User: The target is Exosporium protein, with this sequence: MFFSDDCKTIKIDCEARVVNTLPAFGFAFNASTPQFAVLETPLLLPSINPNPDISVPVINDTVSTGTGIRIKKTGIYQISYSLTISLDNIPVVSEVTRFFLTIDTPNNIIPGSGTAVRSNVVGTGEVDISSTVILINLNSGNLIQIVPVEVAGKVDIRSAALTIVQIGE

The starting minibinder is: SDELLKDFQKLVPAVLAYVEDGSEIKIPKNIKKLAKELKKEYSKEEAYEIIYENLKEMMEKNFGIKIDEKIKEALEEAIKKLKEELN

The predicted pose of the binder on its target:
């Protein structure tokens, strides 16, 4: 009568239970040159190396496209964006500029991701910050972009940053 | 104008999308107008080259986008689409 090797059974279970536990994440930004807020046109986010001393993007299971971040892993995500906005003299009745996060196309807005800025002062040099944080379920292949849906005259985006972090499956 | 510069900037995301997955590049109105005006003073080849170089300069110098072979192909596709829409 021979003992079975419980170590083999335990080892197989341990190896079968090894799962990649790293969350998906990505970061893309523009801080070099101001860009216009252009109606229904994704903001440019060409920069992916946030630490100036190392050329290593902050990514895992995501892809930066130059206009947004594409996820590779279905799950629950925290998404945040931050914009630094210059509001020039705007001769229109409505001086509101409004942004949303979008999925896959500039017309597919994410409800609850909206931010808005309004100028109460005519002239150069006014700078506002527009930002929000959301939670959302996303599917593999979804592209997340920042899109102006209302633009009041000439609006410059001096900086923009988009952060995506998986917080669940 | 600001409207022309906005239309040039609008082409940059379109070029990047073409590089990623072949998405069609749509030419904004003021780029078509610019091409028509340039053809009054330049040959058509020169007019399209001016637009090509200005778009390339915006991508490279303003936004720090490296002009590799894929971006060059996409810029050429943008010019092709511009030519097609002006016929």
């Amino acid at each position: 009568m021979f003992f079975s090797d419980d170590c083999k059974t335990i080892k197989i279970d341990c190896e079968a239970r090894v799962v990649n536990t790293l969350p998906a994440f990505g970061f893309a930004f523009n801080a070099s040159t101001p860009q216009f807020a252009v109606l229904e046109t994704p903001l440019l986010l060409p920069s992916i190396n946030p630490n100036p001393d190392i050329s290593v993007p902050v990514i895992n299971d995501t892809v930066s496209t130059g206009t947004g971040i594409r996820i590779k892993k279905t799950g629950i995500y925290q998404i945040s964006y931050s914009l630094t906005i210059s509001l020039d003299n705007i001769p229109v009745v409505s001086e509101v500029t409004r942004f949303f996060l979008t999925i896959d196309t500039p017309n597919n807005i994410i409800p609850g991701s909206g931010t808005a800025v309004r100028s109460n002062v005519v002239g150069t040099g006014e700078v506002d910050i527009s930002s929000t944080v959301i939670l959302i379920n996303l599917n593999s292949g979804n592209l997340i972009q920042i899109v102006p849906v209302e633009v009041a005259g000439k609006v410059d985006i001096r900086s923009a940053a988009l952060t995506i972090v998986q917080i669940g499956e | 104008s600001d409207e022309l510069l906005k239309d040039f900037q609008k082409l940059v995301p379109a070029v990047l999308a073409y590089v990623e997955d072949g998405s069609e590049i749509k030419i904004p109105k003021n780029i078509k107008k610019l091409a028509k005006e340039l053809k009054k003073e330049y040959s058509k080849e020169e007019a399209y080259e001016i637009i090509y170089e200005n778009l390339k300069e915006m991508m490279e110098k303003n936004f720090g986008i490296k002009i590799d072979e894929k971006i060059k192909e996409a810029l050429e596709e943008a010019i092709k689409k511009l030519k097609e829409e002006l016929n």

Expert: All structures and binding outcomes here are predictions from a modeled interface, not measurements.

User: What happens if the binder's Ser23 is changed to Lys?

Expert: Ser23 sits in a loop and has no consistent contact with the target. The mutation is predicted to be tolerated, with about the same affinity. The lysine only grazes the target's Asp104, and the binder's Asp21 gains a salt bridge with the target's Arg70. Such exposed charge pairs may be worth little, since water competes for them. The starting sequence remains the working design.

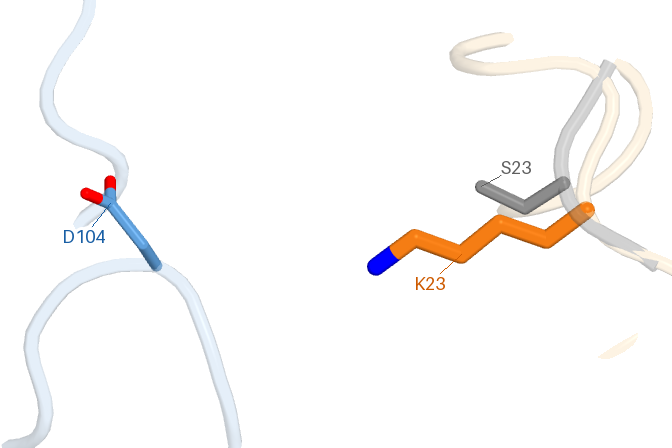
Ser23 to Lys near the target's Asp104, with the old side chain in gray, the new one in orange and target residues in blue. The close-ups each come from a single predicted structure, whose polar contacts are dashed; a bond that most other predictions lack is treated as absent in the text.

User: How about Phe63 to Tyr, in the binder's third helix?

Expert: Phe63 rests against the target's Gln35 and Leu44. Predicted affinity falls sharply, and the variant has no reliable bound pose. Tyrosine adds only a hydroxyl, so the site may lack either room for it or a hydrogen-bond partner. Phe63 stays.

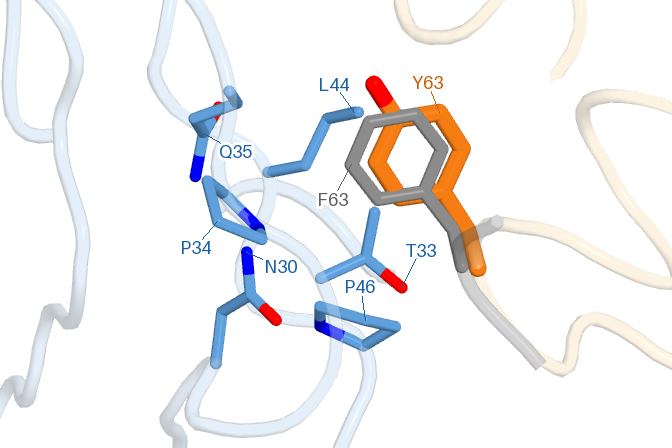
Phe63 to Tyr, with the target's Thr33, Gln35, Leu44 and Pro46.

User: What does Asp2 to Asn do?

Expert: Asp2, at the start of the binder's first helix, lies against the target's Lys154 and forms a salt bridge with it. This variant scores below the working design and is set aside. Asn2 merely brushes the target's Phe36 and Lys154. It probably gives up the charge attraction without adding enough packing to compensate.

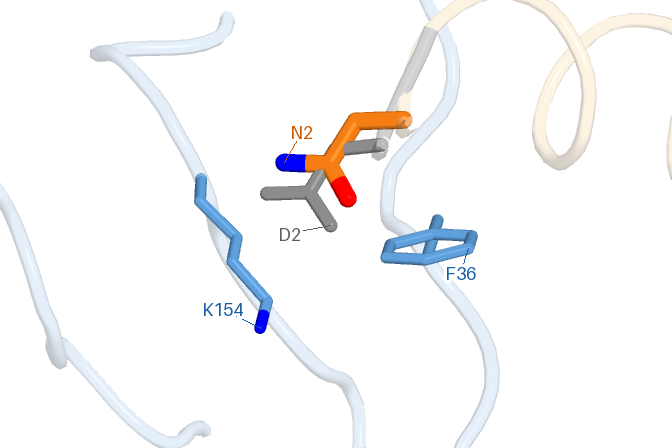
Asp2 to Asn, beside the target's Phe36 and Lys154.

User: And Asp2 to Trp, replacing that same partner of the target's Lys154?

Expert: That mutation is predicted to be advantageous. Trp2 packs against the target's Phe36, Gly153 and Lys154. Its broad ring can cover both an aromatic neighbor and the hydrocarbon stem of a lysine, which plausibly outweighs the lost salt bridge. The gain comes even though the binder's Leu5 and Lys6 lose contact with Phe36 in this model, and its Pro13 with the target's Thr67. Trp2 joins the working design.

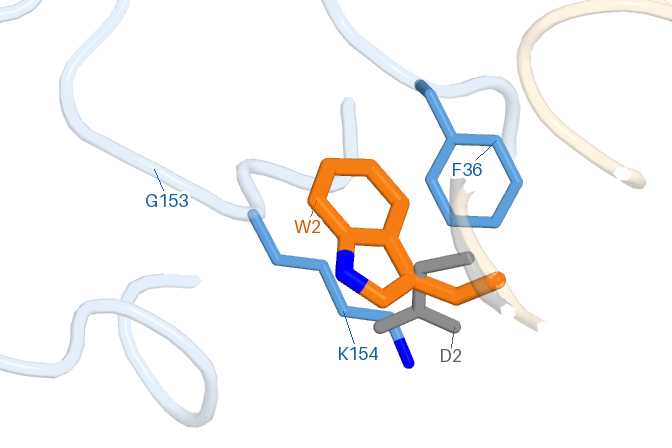
Asp2 to Trp, with the target's Phe36, Gly153 and Lys154.

User: What if the binder's Phe63 goes to Met?

Expert: This replaces the ring lying on the target's Gln35 and Leu44. The variant scores far below the working design, and no dependable pose emerges. Methionine is hydrophobic but flexible, so taken with the tyrosine result, the site seems to favor a flat, rigid, entirely nonpolar ring. Phe63 is kept.

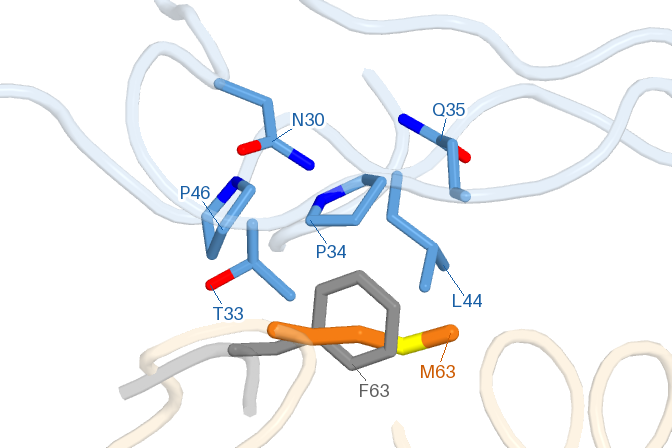
Phe63 to Met, shown with the target's Thr33, Gln35, Leu44 and Pro46.

User: What about its neighbor, Asn62 to Gly?

Expert: In the working design, Asn62 makes a hydrogen bond through its backbone to the target's Thr33. Predicted affinity rises. Gly62 bonds through its backbone to the target's Ser32 instead, and the binder's Phe63 gains packing against Thr33. Removing the side chain may let this part of the third helix settle closer to the target's loop. Gly62 is carried forward with Trp2.

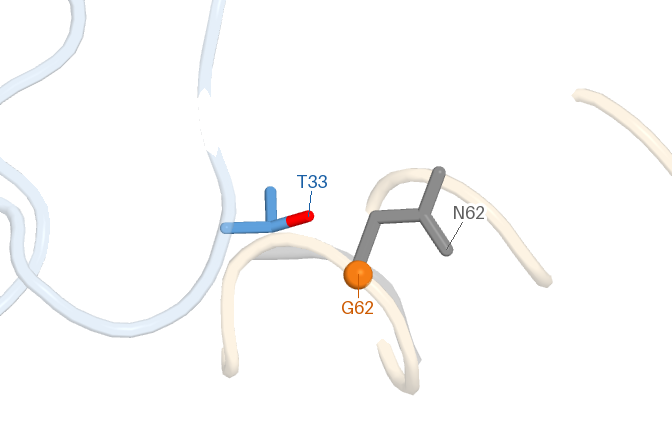
Asn62 to Gly, next to the target's Thr33.

User: How does Val12 to Ala fare?

Expert: Val12, in the binder's first helix, packs against the target's Leu44. The mutation is predicted to be severely damaging. Ala12 still touches Leu44, and the binder's Pro13 regains the target's Thr67, but the binder's Ile65 loses the target's Pro46. A lone methyl probably leaves the hydrophobic cluster around Leu44 underfilled, even though the contact survives. Val12 stays.

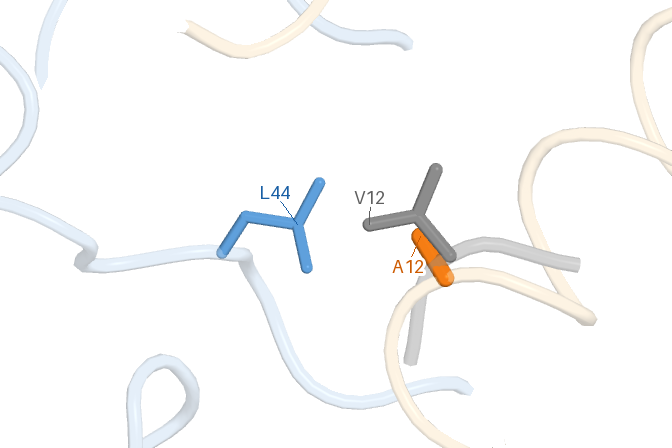
Val12 to Ala, against the target's Leu44.

User: What comes of Gly62 to Ile?

Expert: The binder's Gly62 offers a backbone hydrogen bond to the target's Ser32. With isoleucine, predicted affinity drops steeply. Ile62 packs on the target's Thr33 and bonds to it through the backbone, much as asparagine did in the starting design. Elsewhere, the binder's Pro13 picks up the target's Thr67, while the binder's Lys10 loses the target's Val38. The contacts alone don't explain so large a drop, though a bulky, branched side chain may hinder the close approach that glycine allows. Gly62 remains.

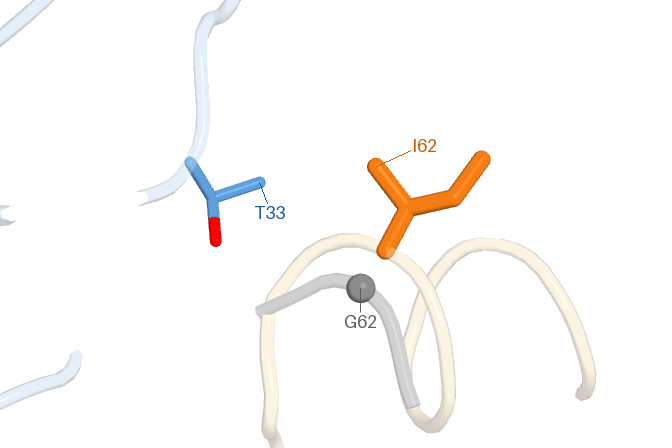
Gly62 to Ile, beside the target's Thr33.

User: What is the effect of Pro13 to Gln?

Expert: Pro13 lies within the binder's first helix and touches the target's Leu44. The variant scores about level with the working design. Gln13 reaches the target's Thr41 and Pro42 as well as Leu44, and the binder's Phe63 adds contacts with the target's Asn30 and Pro46. The cost of placing a polar amide on a largely nonpolar patch may cancel the benefit of wider contact. The mutation is not adopted.

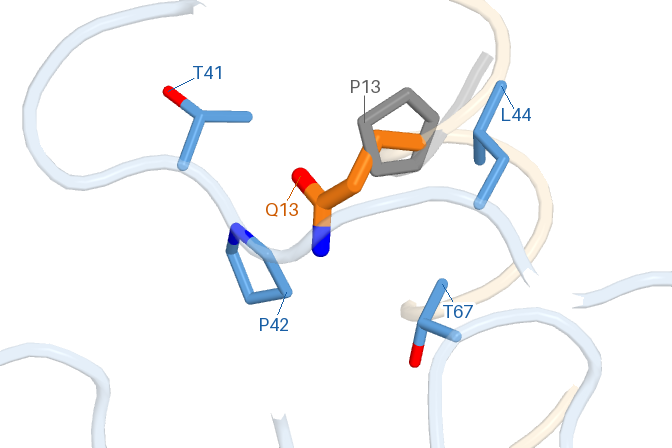
Pro13 to Gln, with the target's Thr41, Pro42, Leu44 and Thr67.

User: Suppose Ile65 is changed to Thr?

Expert: Ile65, in the loop after the binder's third helix, leans on the target's Pro46. Predicted affinity falls a long way, and the model cannot place the binder with confidence. Threonine is branched like isoleucine but shorter and more polar, so it likely fails to cover the nonpolar proline ring. Ile65 is retained.

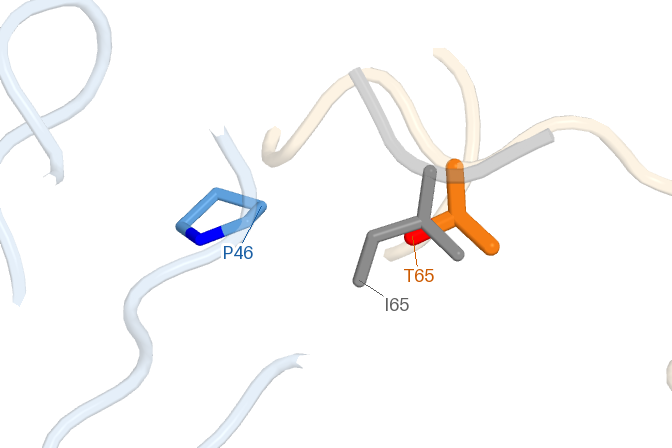
Ile65 to Thr, near the target's Pro46.

User: And Lys10 to Tyr?

Expert: In the working design, Lys10 extends from the first helix to touch the target's Val38. This mutation is predicted to be highly damaging and yields no trustworthy pose. A rigid ring might not fit where a flexible lysine can bend toward solvent, but the contacts don't establish the cause. Lys10 stays.

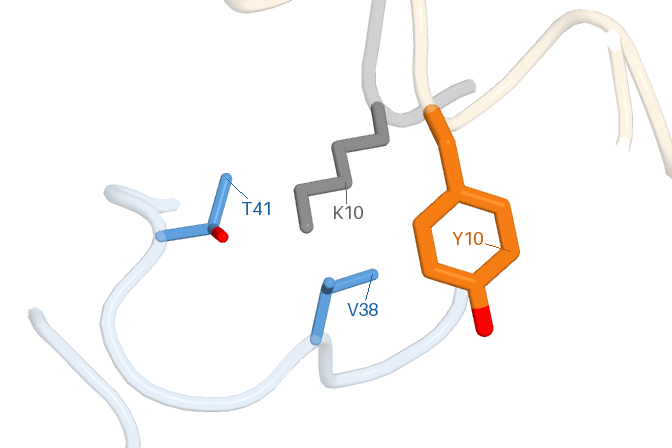
Lys10 to Tyr, overlaid on the earlier design's pose, with the target's Val38 and Thr41.

User: What does the model make of Gln9 to Gly?

Expert: The binder's Gln9 packs against the target's Gln35 and Phe36 and hydrogen-bonds to the backbone of Phe36. The variant scores well below the working design, with no convincing bound arrangement. Glycine removes both the packing and the side-chain hydrogen bond, and it may also loosen the first helix. Gln9 is kept.

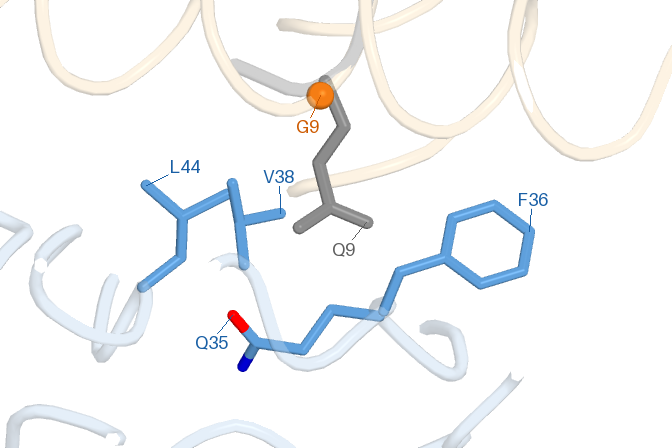
Gln9 to Gly, placed on the earlier design's pose, with the target's Gln35, Phe36, Val38 and Leu44.

User: How about Leu16 to Glu?

Expert: Leu16, farther along the binder's first helix, lies on the target's Gly66. A large fall in affinity is predicted, and the pose becomes uncertain. Glycine leaves a bare stretch of backbone that leucine can cover closely, whereas glutamate would probably have to shed water there with no positive charge to pair with. The working design keeps Leu16.

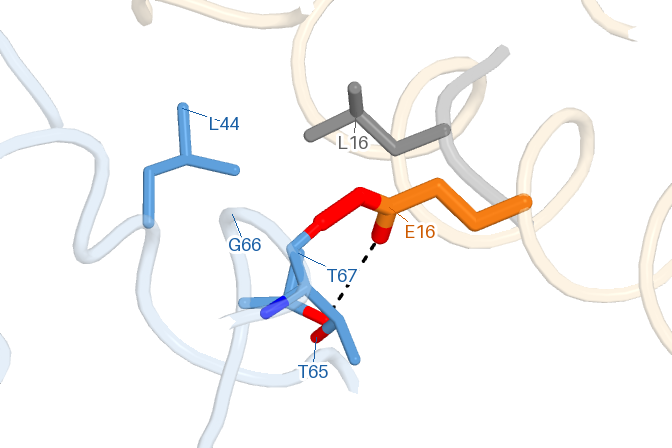
Leu16 to Glu, with the target's Leu44, Thr65, Gly66 and Thr67.

User: What happens with Leu5 to Ile?

Expert: The binder's Leu5 packs against the target's Phe36 in the current model. The variant scores below the working design and is dropped. Ile5 still meets Phe36, so the contacts don't account for the difference. Isoleucine branches closer to the backbone, which may suit the helix or the fit against the ring less well.

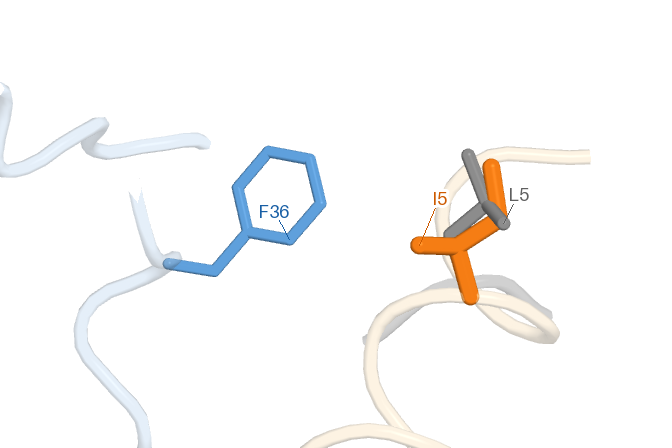
Leu5 to Ile, against the target's Phe36.

User: What about Pro13 to Val, where the proline touches the target's Leu44?

Expert: Predicted affinity goes up. Val13 packs against the target's Thr41, Pro42, Leu44 and Thr67. The binder's Gln9 also gains Leu44, while its Lys10 lets go of the target's Val38. Glutamine at this position reached much of the same surface with no predicted gain, so removing proline from the helix seems insufficient by itself. The likelier benefit is a compact, nonpolar side chain that matches the patch. Val13 joins Trp2 and Gly62 in the working design.

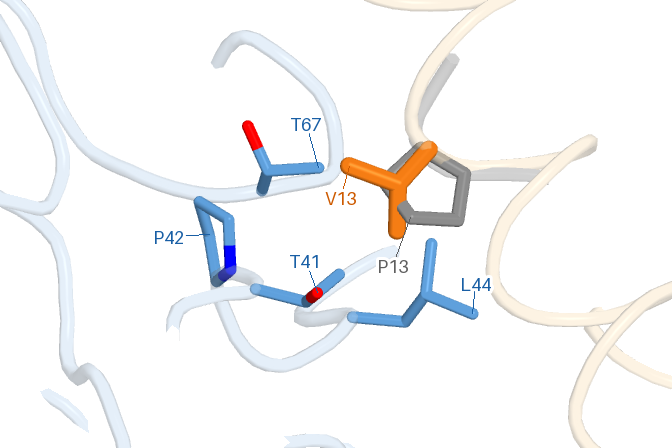
Pro13 to Val, among the target's Thr41, Pro42, Leu44 and Thr67.

User: How does Ile65 to Val compare?

Expert: The binder's Ile65 supplies the loop contact with the target's Pro46. Shortening it is predicted to be very damaging. Val65 makes no lasting contact with the target, and the binder's Lys6 loses the target's Phe36. Since nonpolar valine fares poorly just as threonine did, reach appears to be what matters here. Ile65 stays.

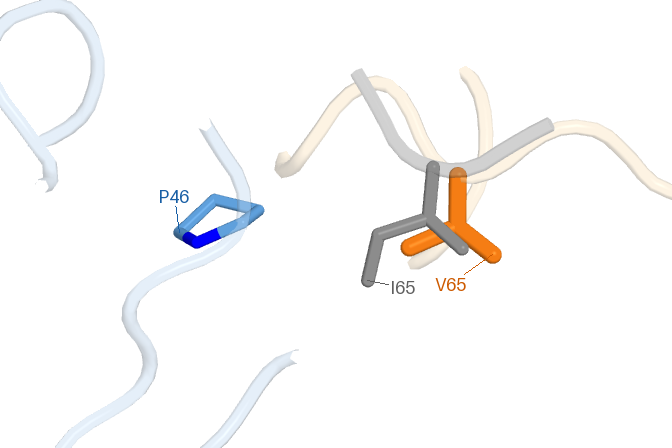
Ile65 to Val, near the target's Pro46.

User: And Phe63 to Ala?

Expert: The binder's Phe63 now contacts the target's Thr33, Gln35, Leu44 and Pro46. Predicted affinity plunges. Ala63 only skims Thr33 and Pro46, and the binder shifts on the target. Its Lys6, Gln9 and Val13 lose the target's Phe36, Gln35 and Leu44, respectively. The ring therefore seems to anchor the whole pose, in line with the tyrosine and methionine results. Phe63 remains.

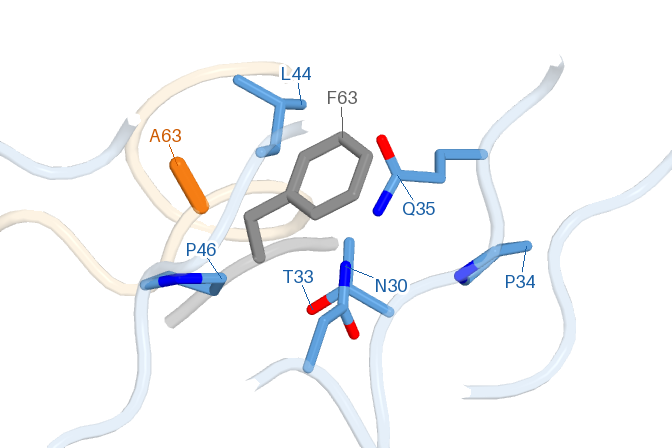
Phe63 to Ala, with the target's Thr33, Gln35, Leu44 and Pro46.

User: What does Gln9 to Arg do?

Expert: The binder's Gln9 packs on the target's Gln35, Phe36 and Leu44, with its hydrogen bond to the Phe36 backbone. The variant scores far below the working design, so Gln9 stays. Arg9 hydrogen-bonds to the target's Gln35 and the backbones of Phe36 and Pro42, and packs against Phe36, Val38 and Leu44. The binder's Lys10 regains Val38, and its Asp21 pairs with the target's Arg70. However, the binder's Lys6, Val13 and Phe63 lose Phe36, Leu44 and Thr33, respectively. The long, charged side chain probably disrupts its neighbors' packing, at a cost that the new bonds cannot repay.

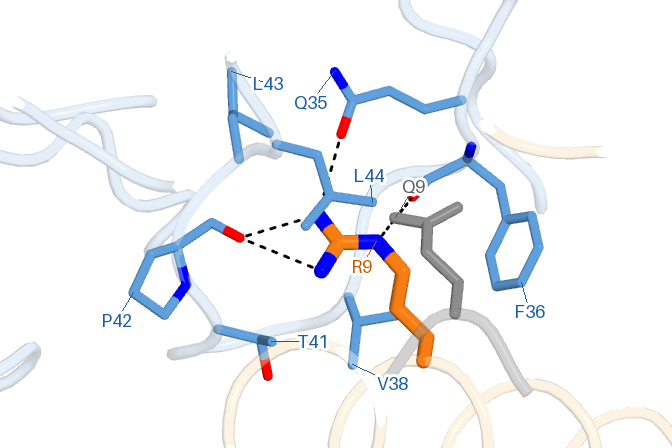
Gln9 to Arg, with the target's Gln35, Phe36, Val38, Pro42 and Leu44.

User: Which design is best overall?

Expert: It is the one carrying Asp2 to Trp, Pro13 to Val and Asn62 to Gly. It scores far above the starting design, and its interface is predicted with confidence. Its sequence is: SWELLKDFQKLVVAVLAYVEDGSEIKIPKNIKKLAKELKKEYSKEEAYEIIYENLKEMMEKGFGIKIDEKIKEALEEAIKKLKEELN

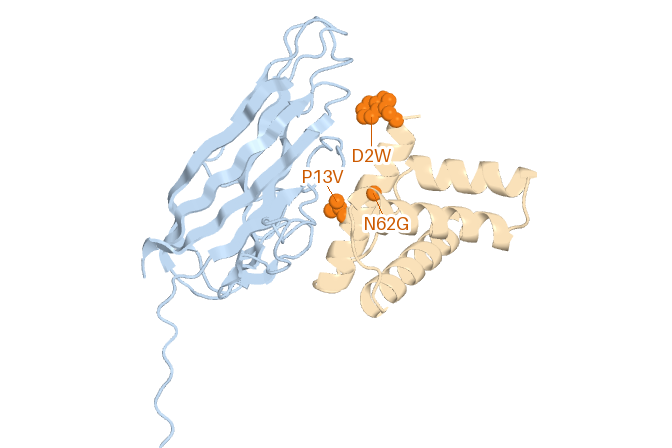
The whole final complex, with the target in pale blue, the binder in pale orange and the side chains that differ from the start as orange spheres.

User: What does this target want from a binder?

Expert: The predictions favor closely fitted, mostly nonpolar packing around the target's Leu44 and Pro46. On the binder, that means phenylalanine's ring at 63, valine at 12 and 13, and isoleucine's reach at 65. Around the target's Phe36, they favor tryptophan at 2, leucine at 5 and glutamine at 9, which bonds to the target's backbone. Leucine at 16 covers the target's Gly66 and Thr67, and glycine is preferred at 62, whose backbone bonds to the target's Thr33 in the final model. The binder's Lys6 packs on the target's Phe36 and Val38, and its Glu20 forms a salt bridge with the target's Arg70, though neither is varied here.

The predictions disfavor shortening binder positions 12 or 65, replacing Phe63 even with similar residues, and putting bulk at 62, tyrosine at 10, glutamate at 16, or glycine or arginine at 9. Extra contacts alone do not raise predicted affinity, and they appear most useful when the side chain suits the surface and leaves this central packing intact.